Nanobody variants against a DUF1905 domain-containing protein

Target, a DUF1905 domain-containing protein: MTTTSQPVDAAFSCVIAKDGAFPTYLELPGSAEVLGTRRAVRVAGTLDGHPFAATLMPSGRGPHWLPLKKALCAQIGKSEAGAPVQVHLAERAG

Starting nanobody, numbered sequentially: DVQLVESGGGLVQPGGSLRLSCAASESIVSSNAMAWYRQGPGEQRELVAVIFTNDGTMYADSVKGRFTISRDNAKNMVYLLMSNLRPEDTAVYYCNRRNGGPWGQGTQVTVSS

Predicted starting complex, target first:
């Protein structure tokens, strides 16, 4: 069965969150309204222009989280709390 | 108006296990990402584990593979199963919603020989 992705054009200005030894992540402000769902969403796009694909994790009443694993931090050259990251979502799979 | 009651802490030897429980006074567990935090002596409260509304999880690297967060939405409960405990896990443990308050009293976990 072929999974069909849908185009989306959503941009988020995020900062890296780091809470002690907890892994880094991004919160995508307003993502539930922009994406029309509070459920998990598989997405693809760019982080500071670098290609990525990931599942956005649902926080319930808050924004979706994008886990920012070490490989992604290395690709964008940023890993410190508070560092700005521009997220552009180009595709989603519902 | 939300109250959180943590329980299940105690004194345990290194290598031991404990299961922490968190009872919420309102029906908030199913609709929020829930988390466990801990605070050691003289330290700031730190995030240990998160469970998202789709049951996905994230853990601090120091506890990954040893701790398991879970929940029971029908009972409005959150749990933290801790195994292979180490002295550095000694802390007061708290549960809460992500970015929520107020905090409960917490439950003390002490790991020592």
């Amino acid at each position: 069965m072929t999974t069909t992705s849908q185009p989306v054009d959503a941009a988020f200005s995020c900062v890296i969150a780091k809470d002690g030894a907890f892994p880094t992540y991004l919160e995508l402000p307003g993502s539930a309204e922009v994406l029309g769902t509070r459920r998990a969403v598989r997405v693809a796009g760019t982080l500071d222009g670098h290609p990525f694909a990931a599942t956005l994790m649902p926080s319930g009443r808050g924004p979706h989280w994008l886990p920012l694993k070490k490989a992604l931090c290395a690709q964008i050259g940023k890993s410190e709390a508070g560092a700005p990251v521009q997220v552009h979502l180009a595709e989603r799979a519902g | 108006d939300v109250q959180l009651v943590e329980s299940g802490g105690g004194l345990v030897q290194p290598g031991g296990s404990l299961r922490l429980s968190c009872a919420a006074s309102e029906s908030i567990v199913s609709s929020n990402a829930m988390a466990w935090y801990r605070q050691g002596p003289g330290e700031q409260r730190e995030l240990v584990a998160v469970i998202f509304t789709n049951d996905g999880t994230m853990y601090a690297d120091s506890v990954k593979g040893r701790f398991t967060i879970s929940r029971d939405n029908a009972k409005n409960m959150v749990y933290l199963l801790m195994s292979n405990l180490r002295p550095e896990d000694t802390a007061v443990y708290y549960c809460n919603r992500r970015n929520g308050g107020p905090w409960g009293q917490g439950t003390q976990v002490t790991v020592s020989s």

All structures and binding outcomes here are computed predictions rather than measurements.

The first variant, T53A/N54F, is predicted to bind far more loosely than the starting design. Originally, binder Thr53 hydrogen-bonds to the backbone of target Pro58, and its CDR2 neighbour Asn54 rests against the same proline. The variant has no reliable pose. Losing the threonine hydroxyl or adding a bulky ring could each be responsible.

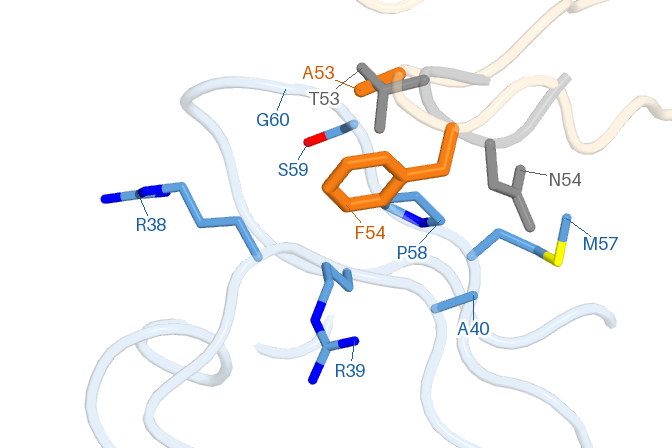
T53A/N54F near target Met57, Pro58 and Ser59, with old side chains in gray, new ones in orange and target residues in blue. The close-ups each come from a single predicted structure, whose polar contacts are dashed; only those that persist from model to model count as bonds in the text.

N54L is a large predicted loss for binding. With leucine replacing the binder asparagine beside target Pro58, the complex cannot be modelled with confidence. Binder Thr53 is unchanged here, which suggests that a larger, nonpolar side chain at position 54 is harmful in itself.

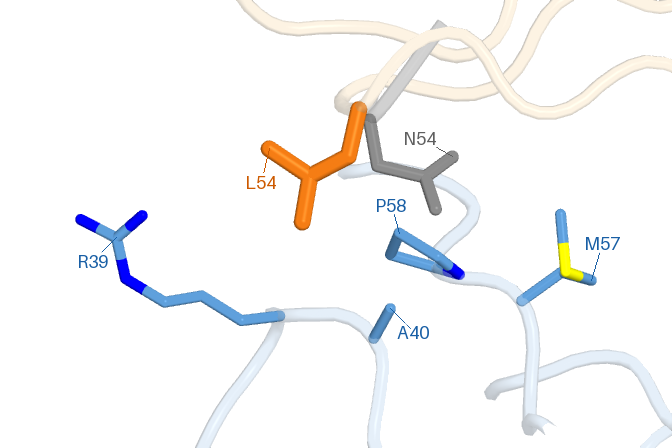
N54L beside target Arg39, Ala40, Met57 and Pro58.

With F52L/M58V, predicted binding suffers badly. In the starting CDR2, Phe52 lies against target Met57, Pro58 and Trp65, while binder Met58 reaches target Phe22, Pro23, Trp65 and Pro67. The variant finds no dependable placement, perhaps because smaller side chains leave this hydrophobic surface poorly covered.

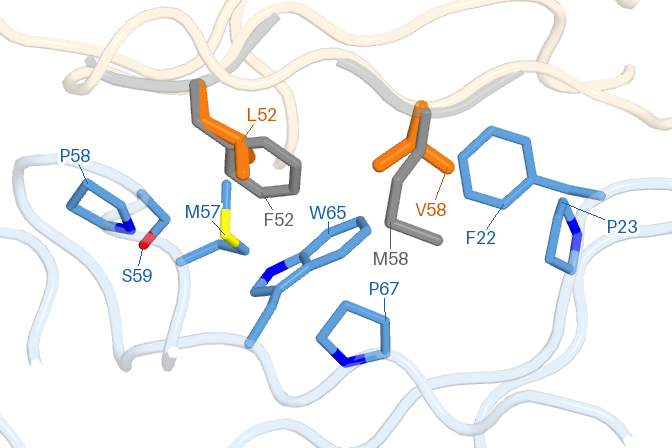
F52L/M58V laid onto the earlier pose, with target Phe22, Pro23, Met57, Pro58, Trp65 and Pro67.

Consider A33G/V50I, which is expected to worsen binding greatly. Binder Gly33 in CDR1 keeps the backbone hydrogen bond to target Ser59 but loses alanine's packing against it. Binder Ile50 in CDR2 touches target Phe22 and Trp65, as valine does. The missing methyl group, a more flexible loop or a poorer fit of isoleucine could all contribute.

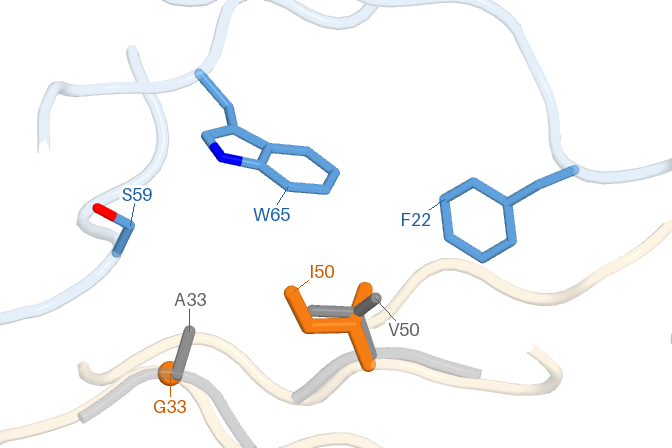
A33G/V50I with target Phe22, Ser59 and Trp65.

As a variant of the starting design, N32W is a stronger predicted binder. Asn32 in CDR1 only grazes target Ser59, Gly60 and Arg61, whereas tryptophan packs against that arginine, a residue that pairs well with aromatic rings. Binder Ser31 also gains packing and a backbone hydrogen bond with target Arg61. N32W is carried forward.

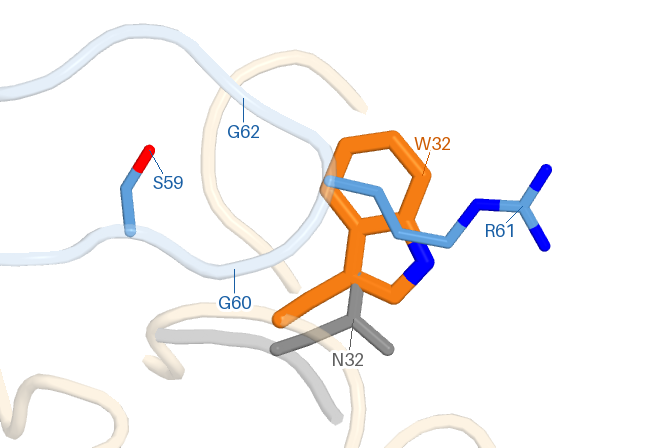
N32W beside target Ser59, Gly60, Arg61 and Gly62.

In terms of predicted binding, A33P/R98N is far inferior to the best design so far. Before the swaps, binder Ala33 shares a backbone hydrogen bond with target Ser59, and Arg98 in CDR3 hydrogen-bonds to target Tyr25 and leans on target Trp65. Afterwards the pose is uncertain. Proline lacks a backbone NH and asparagine lacks arginine's reach, so either could be at fault.

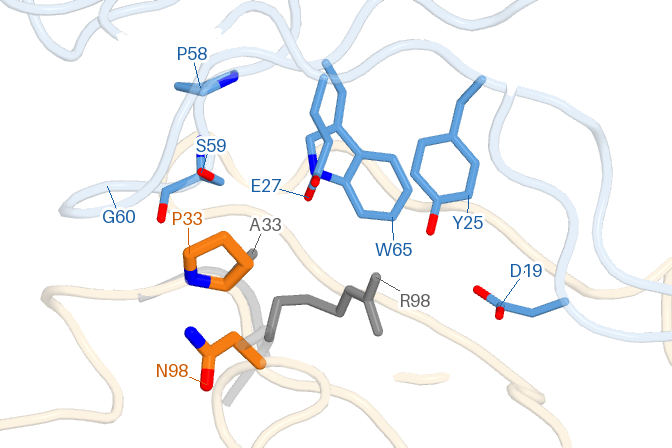
A33P/R98N laid onto the earlier pose, with target Tyr25, Ser59 and Trp65.

With S31G, the nanobody is predicted to bind more loosely. This CDR1 position keeps its backbone hydrogen bond to target Arg61 but no longer packs against it. The lost contact, or glycine's extra flexibility, may explain the decline.

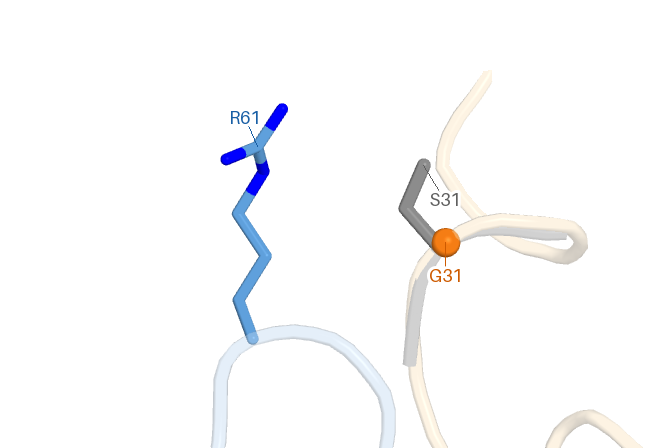
S31G next to target Arg61.

Y59S/R98K is a predicted gain for binding. Binder Ser59, like the tyrosine before it, only brushes target Phe22 and Pro23. Binder Lys98 retains arginine's hydrogen bond to target Tyr25 and its contact with target Trp65, while binder Ala60 loses its packing against target Phe22. These contacts do not explain the gain, and neither swap can be credited alone. Both are carried forward with N32W.

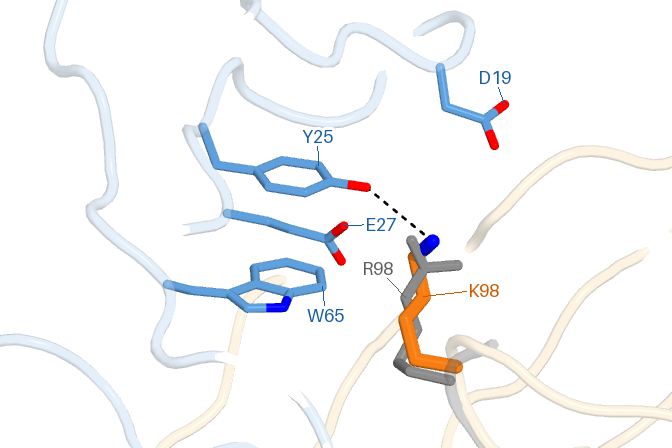
R98K with target Asp19, Tyr25, Glu27 and Trp65.

As for G56A, predicted binding is essentially unaffected. Both glycine and alanine at this CDR2 position make only glancing contact with target Met57. Binder Ala60 regains its packing against target Phe22 without evident benefit, and the swap is not kept.

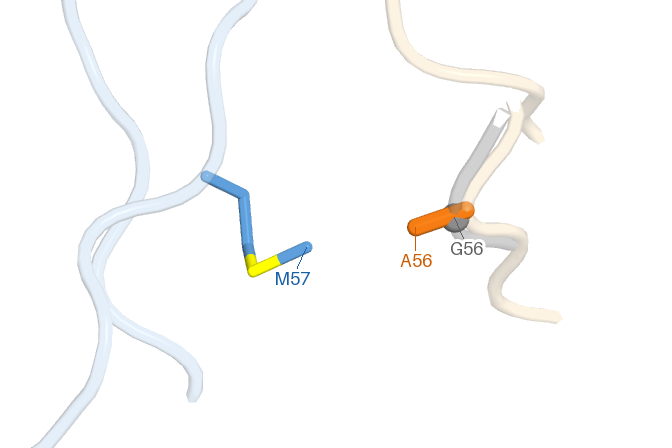
G56A near target Met57.

Consider A33L/N99Y, which is expected to improve binding. Binder Leu33 keeps alanine's contacts with target Ser59 and also reaches target Trp65. In CDR3, Asn99 hardly meets target Glu27, but tyrosine hydrogen-bonds to target Glu27 and Trp65 and packs against target Glu27, Gly62 and Pro63. Together these additions seem to outweigh the loss of binder Ser31's contacts with target Arg61 and binder Lys98's hydrogen bond to target Tyr25. Both swaps join the best design so far.

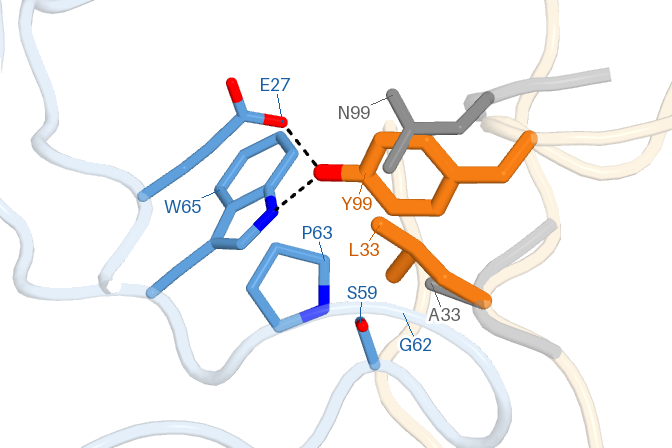
A33L/N99Y among target Glu27, Ser59, Gly62, Pro63 and Trp65.

As a variant of the best design so far, W32K/Y99R is a much weaker predicted binder. Binder Lys32 makes no lasting contact where tryptophan meets target Arg61, possibly because like charges repel. Binder Arg99 trades tyrosine's hydrogen bonds and packing for a salt bridge to target Glu27. Elsewhere, binder Thr53 loses a hydrogen bond to target Pro58, and binder Ala60 and Asp61 let go of target Ala21.

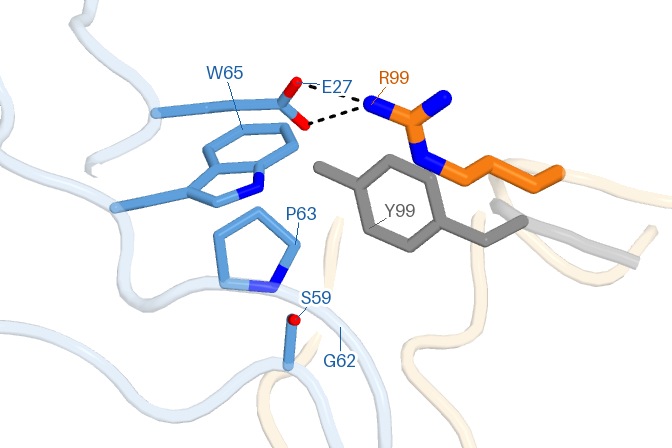
Y99R with target Glu27, Gly62, Pro63 and Trp65.

In terms of modelled binding, L33M/F52L falls far below the best design so far. Binder Leu33 and Phe52 both press against target Trp65, and with them replaced no convincing pose emerges. F52L also features in an earlier large loss, hinting that the aromatic ring matters, though neither variant isolates it.

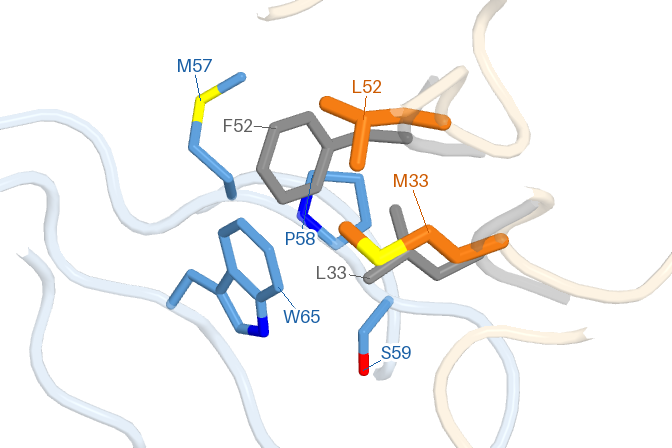
L33M/F52L with target Met57, Pro58, Ser59 and Trp65.

Carrying L33Q/Y99K, the nanobody is predicted to bind more loosely. Binder Gln33 keeps leucine's contacts with target Ser59 and Trp65, but is more polar. Binder Lys99 gives up tyrosine's network around target Glu27 for a salt bridge to target Asp19. Apparently neither that bridge nor a restored backbone hydrogen bond between binder Ser31 and target Arg61 makes up the difference.

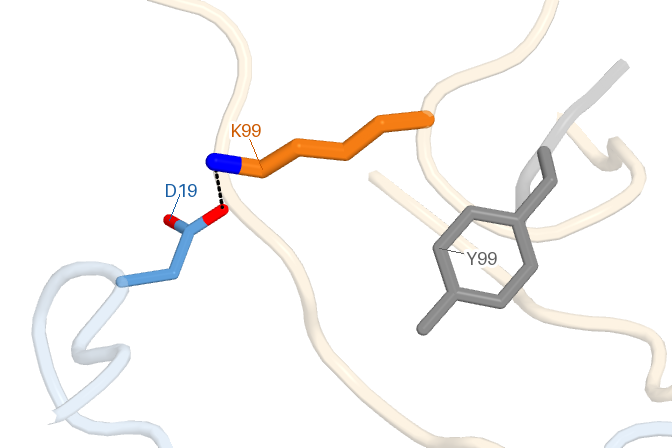
Y99K and target Asp19, with the old binder laid onto the new pose.

T53F/Y99F is a large loss for computed binding. The swaps remove the hydroxyls with which binder Thr53 can bond to target Pro58 and binder Tyr99 to target Glu27 and Trp65, and they add bulk at position 53. The variant cannot be placed reliably, so the cause remains open.

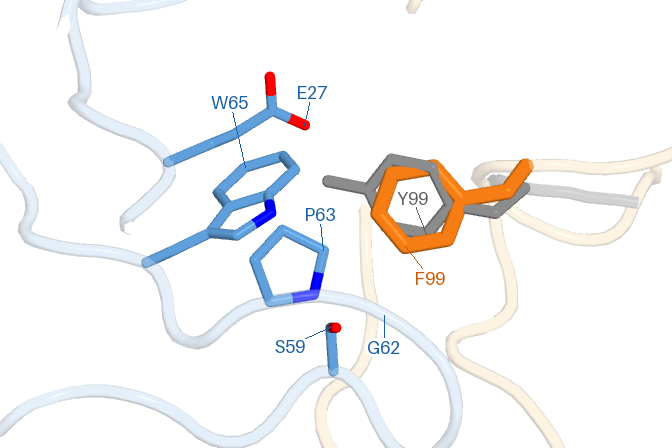
Y99F laid onto the earlier pose, with target Glu27, Gly62, Pro63 and Trp65.

In the case of V50L, predicted binding suffers. Binder Leu50 meets target Phe22 and Trp65 just as valine does, and binder Tyr99 even gains packing against that tryptophan. The contacts do not account for the loss, although compact valine may simply fit these rings better.

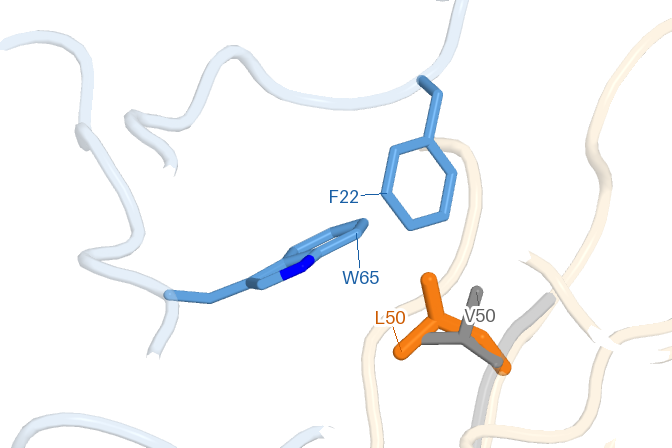
V50L with target Phe22 and Trp65.

Consider K98F, which is expected to worsen binding sharply. Binder Lys98 lies against target Trp65, and with phenylalanine there the complex has no well-defined pose. Since arginine and lysine are both accommodated, the site may prefer a flexible, positively charged chain to a rigid ring.

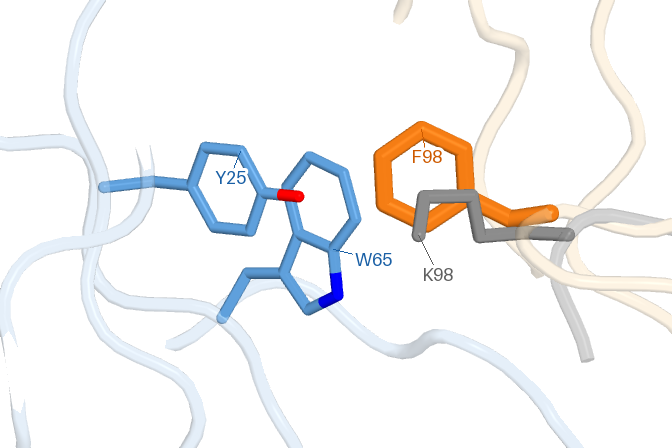
K98F laid onto the earlier pose, with target Tyr25 and Trp65.

The best design overall is N32W/A33L/Y59S/R98K/N99Y. Its interface is modelled with confidence, and it is predicted to bind far better than the starting nanobody.

Final sequence: DVQLVESGGGLVQPGGSLRLSCAASESIVSSWLMAWYRQGPGEQRELVAVIFTNDGTMSADSVKGRFTISRDNAKNMVYLLMSNLRPEDTAVYYCNRKYGGPWGQGTQVTVSS

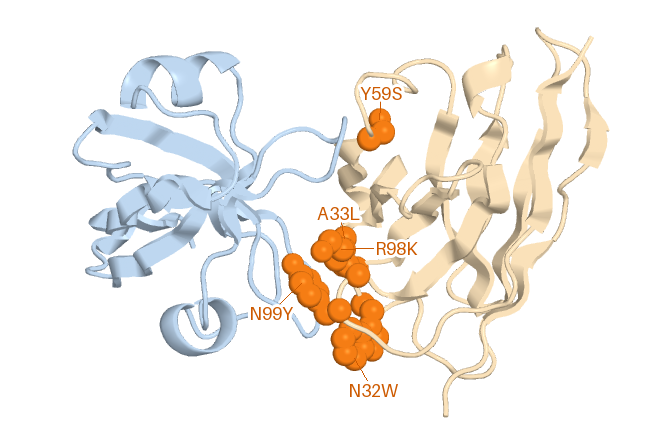
The whole final complex, with the target in pale blue, the binder in pale orange and side chains that differ from the start as orange spheres.

The predictions favor a binder that covers the hydrophobic surface around target Phe22, Pro58 and Trp65. That means compact Val50, aromatic Phe52 and nonpolar Leu33 and Met58 on the binder, with a long, flexible, basic residue at 98. They also favor tryptophan at binder position 32 against target Arg61, and tyrosine at 99, which offers both packing and hydrogen bonds around target Glu27, though its benefit is seen only together with Leu33. Small, polar Thr53 and Asn54 on the binder are best kept beside target Pro58. Framework Leu47, Ala60 and Asp61 add contacts with the target loop holding Asp19, Ala21 and Phe22, but no variant tests them.

The predictions disfavor leucine at binder positions 50 and 54, glycine at 31 and phenylalanine at 98. Less directly, paired swaps argue against shrinking binder Phe52 or Met58, replacing Thr53, putting glycine or proline at 33 or lysine at 32, and trading Tyr99 for a salt bridge.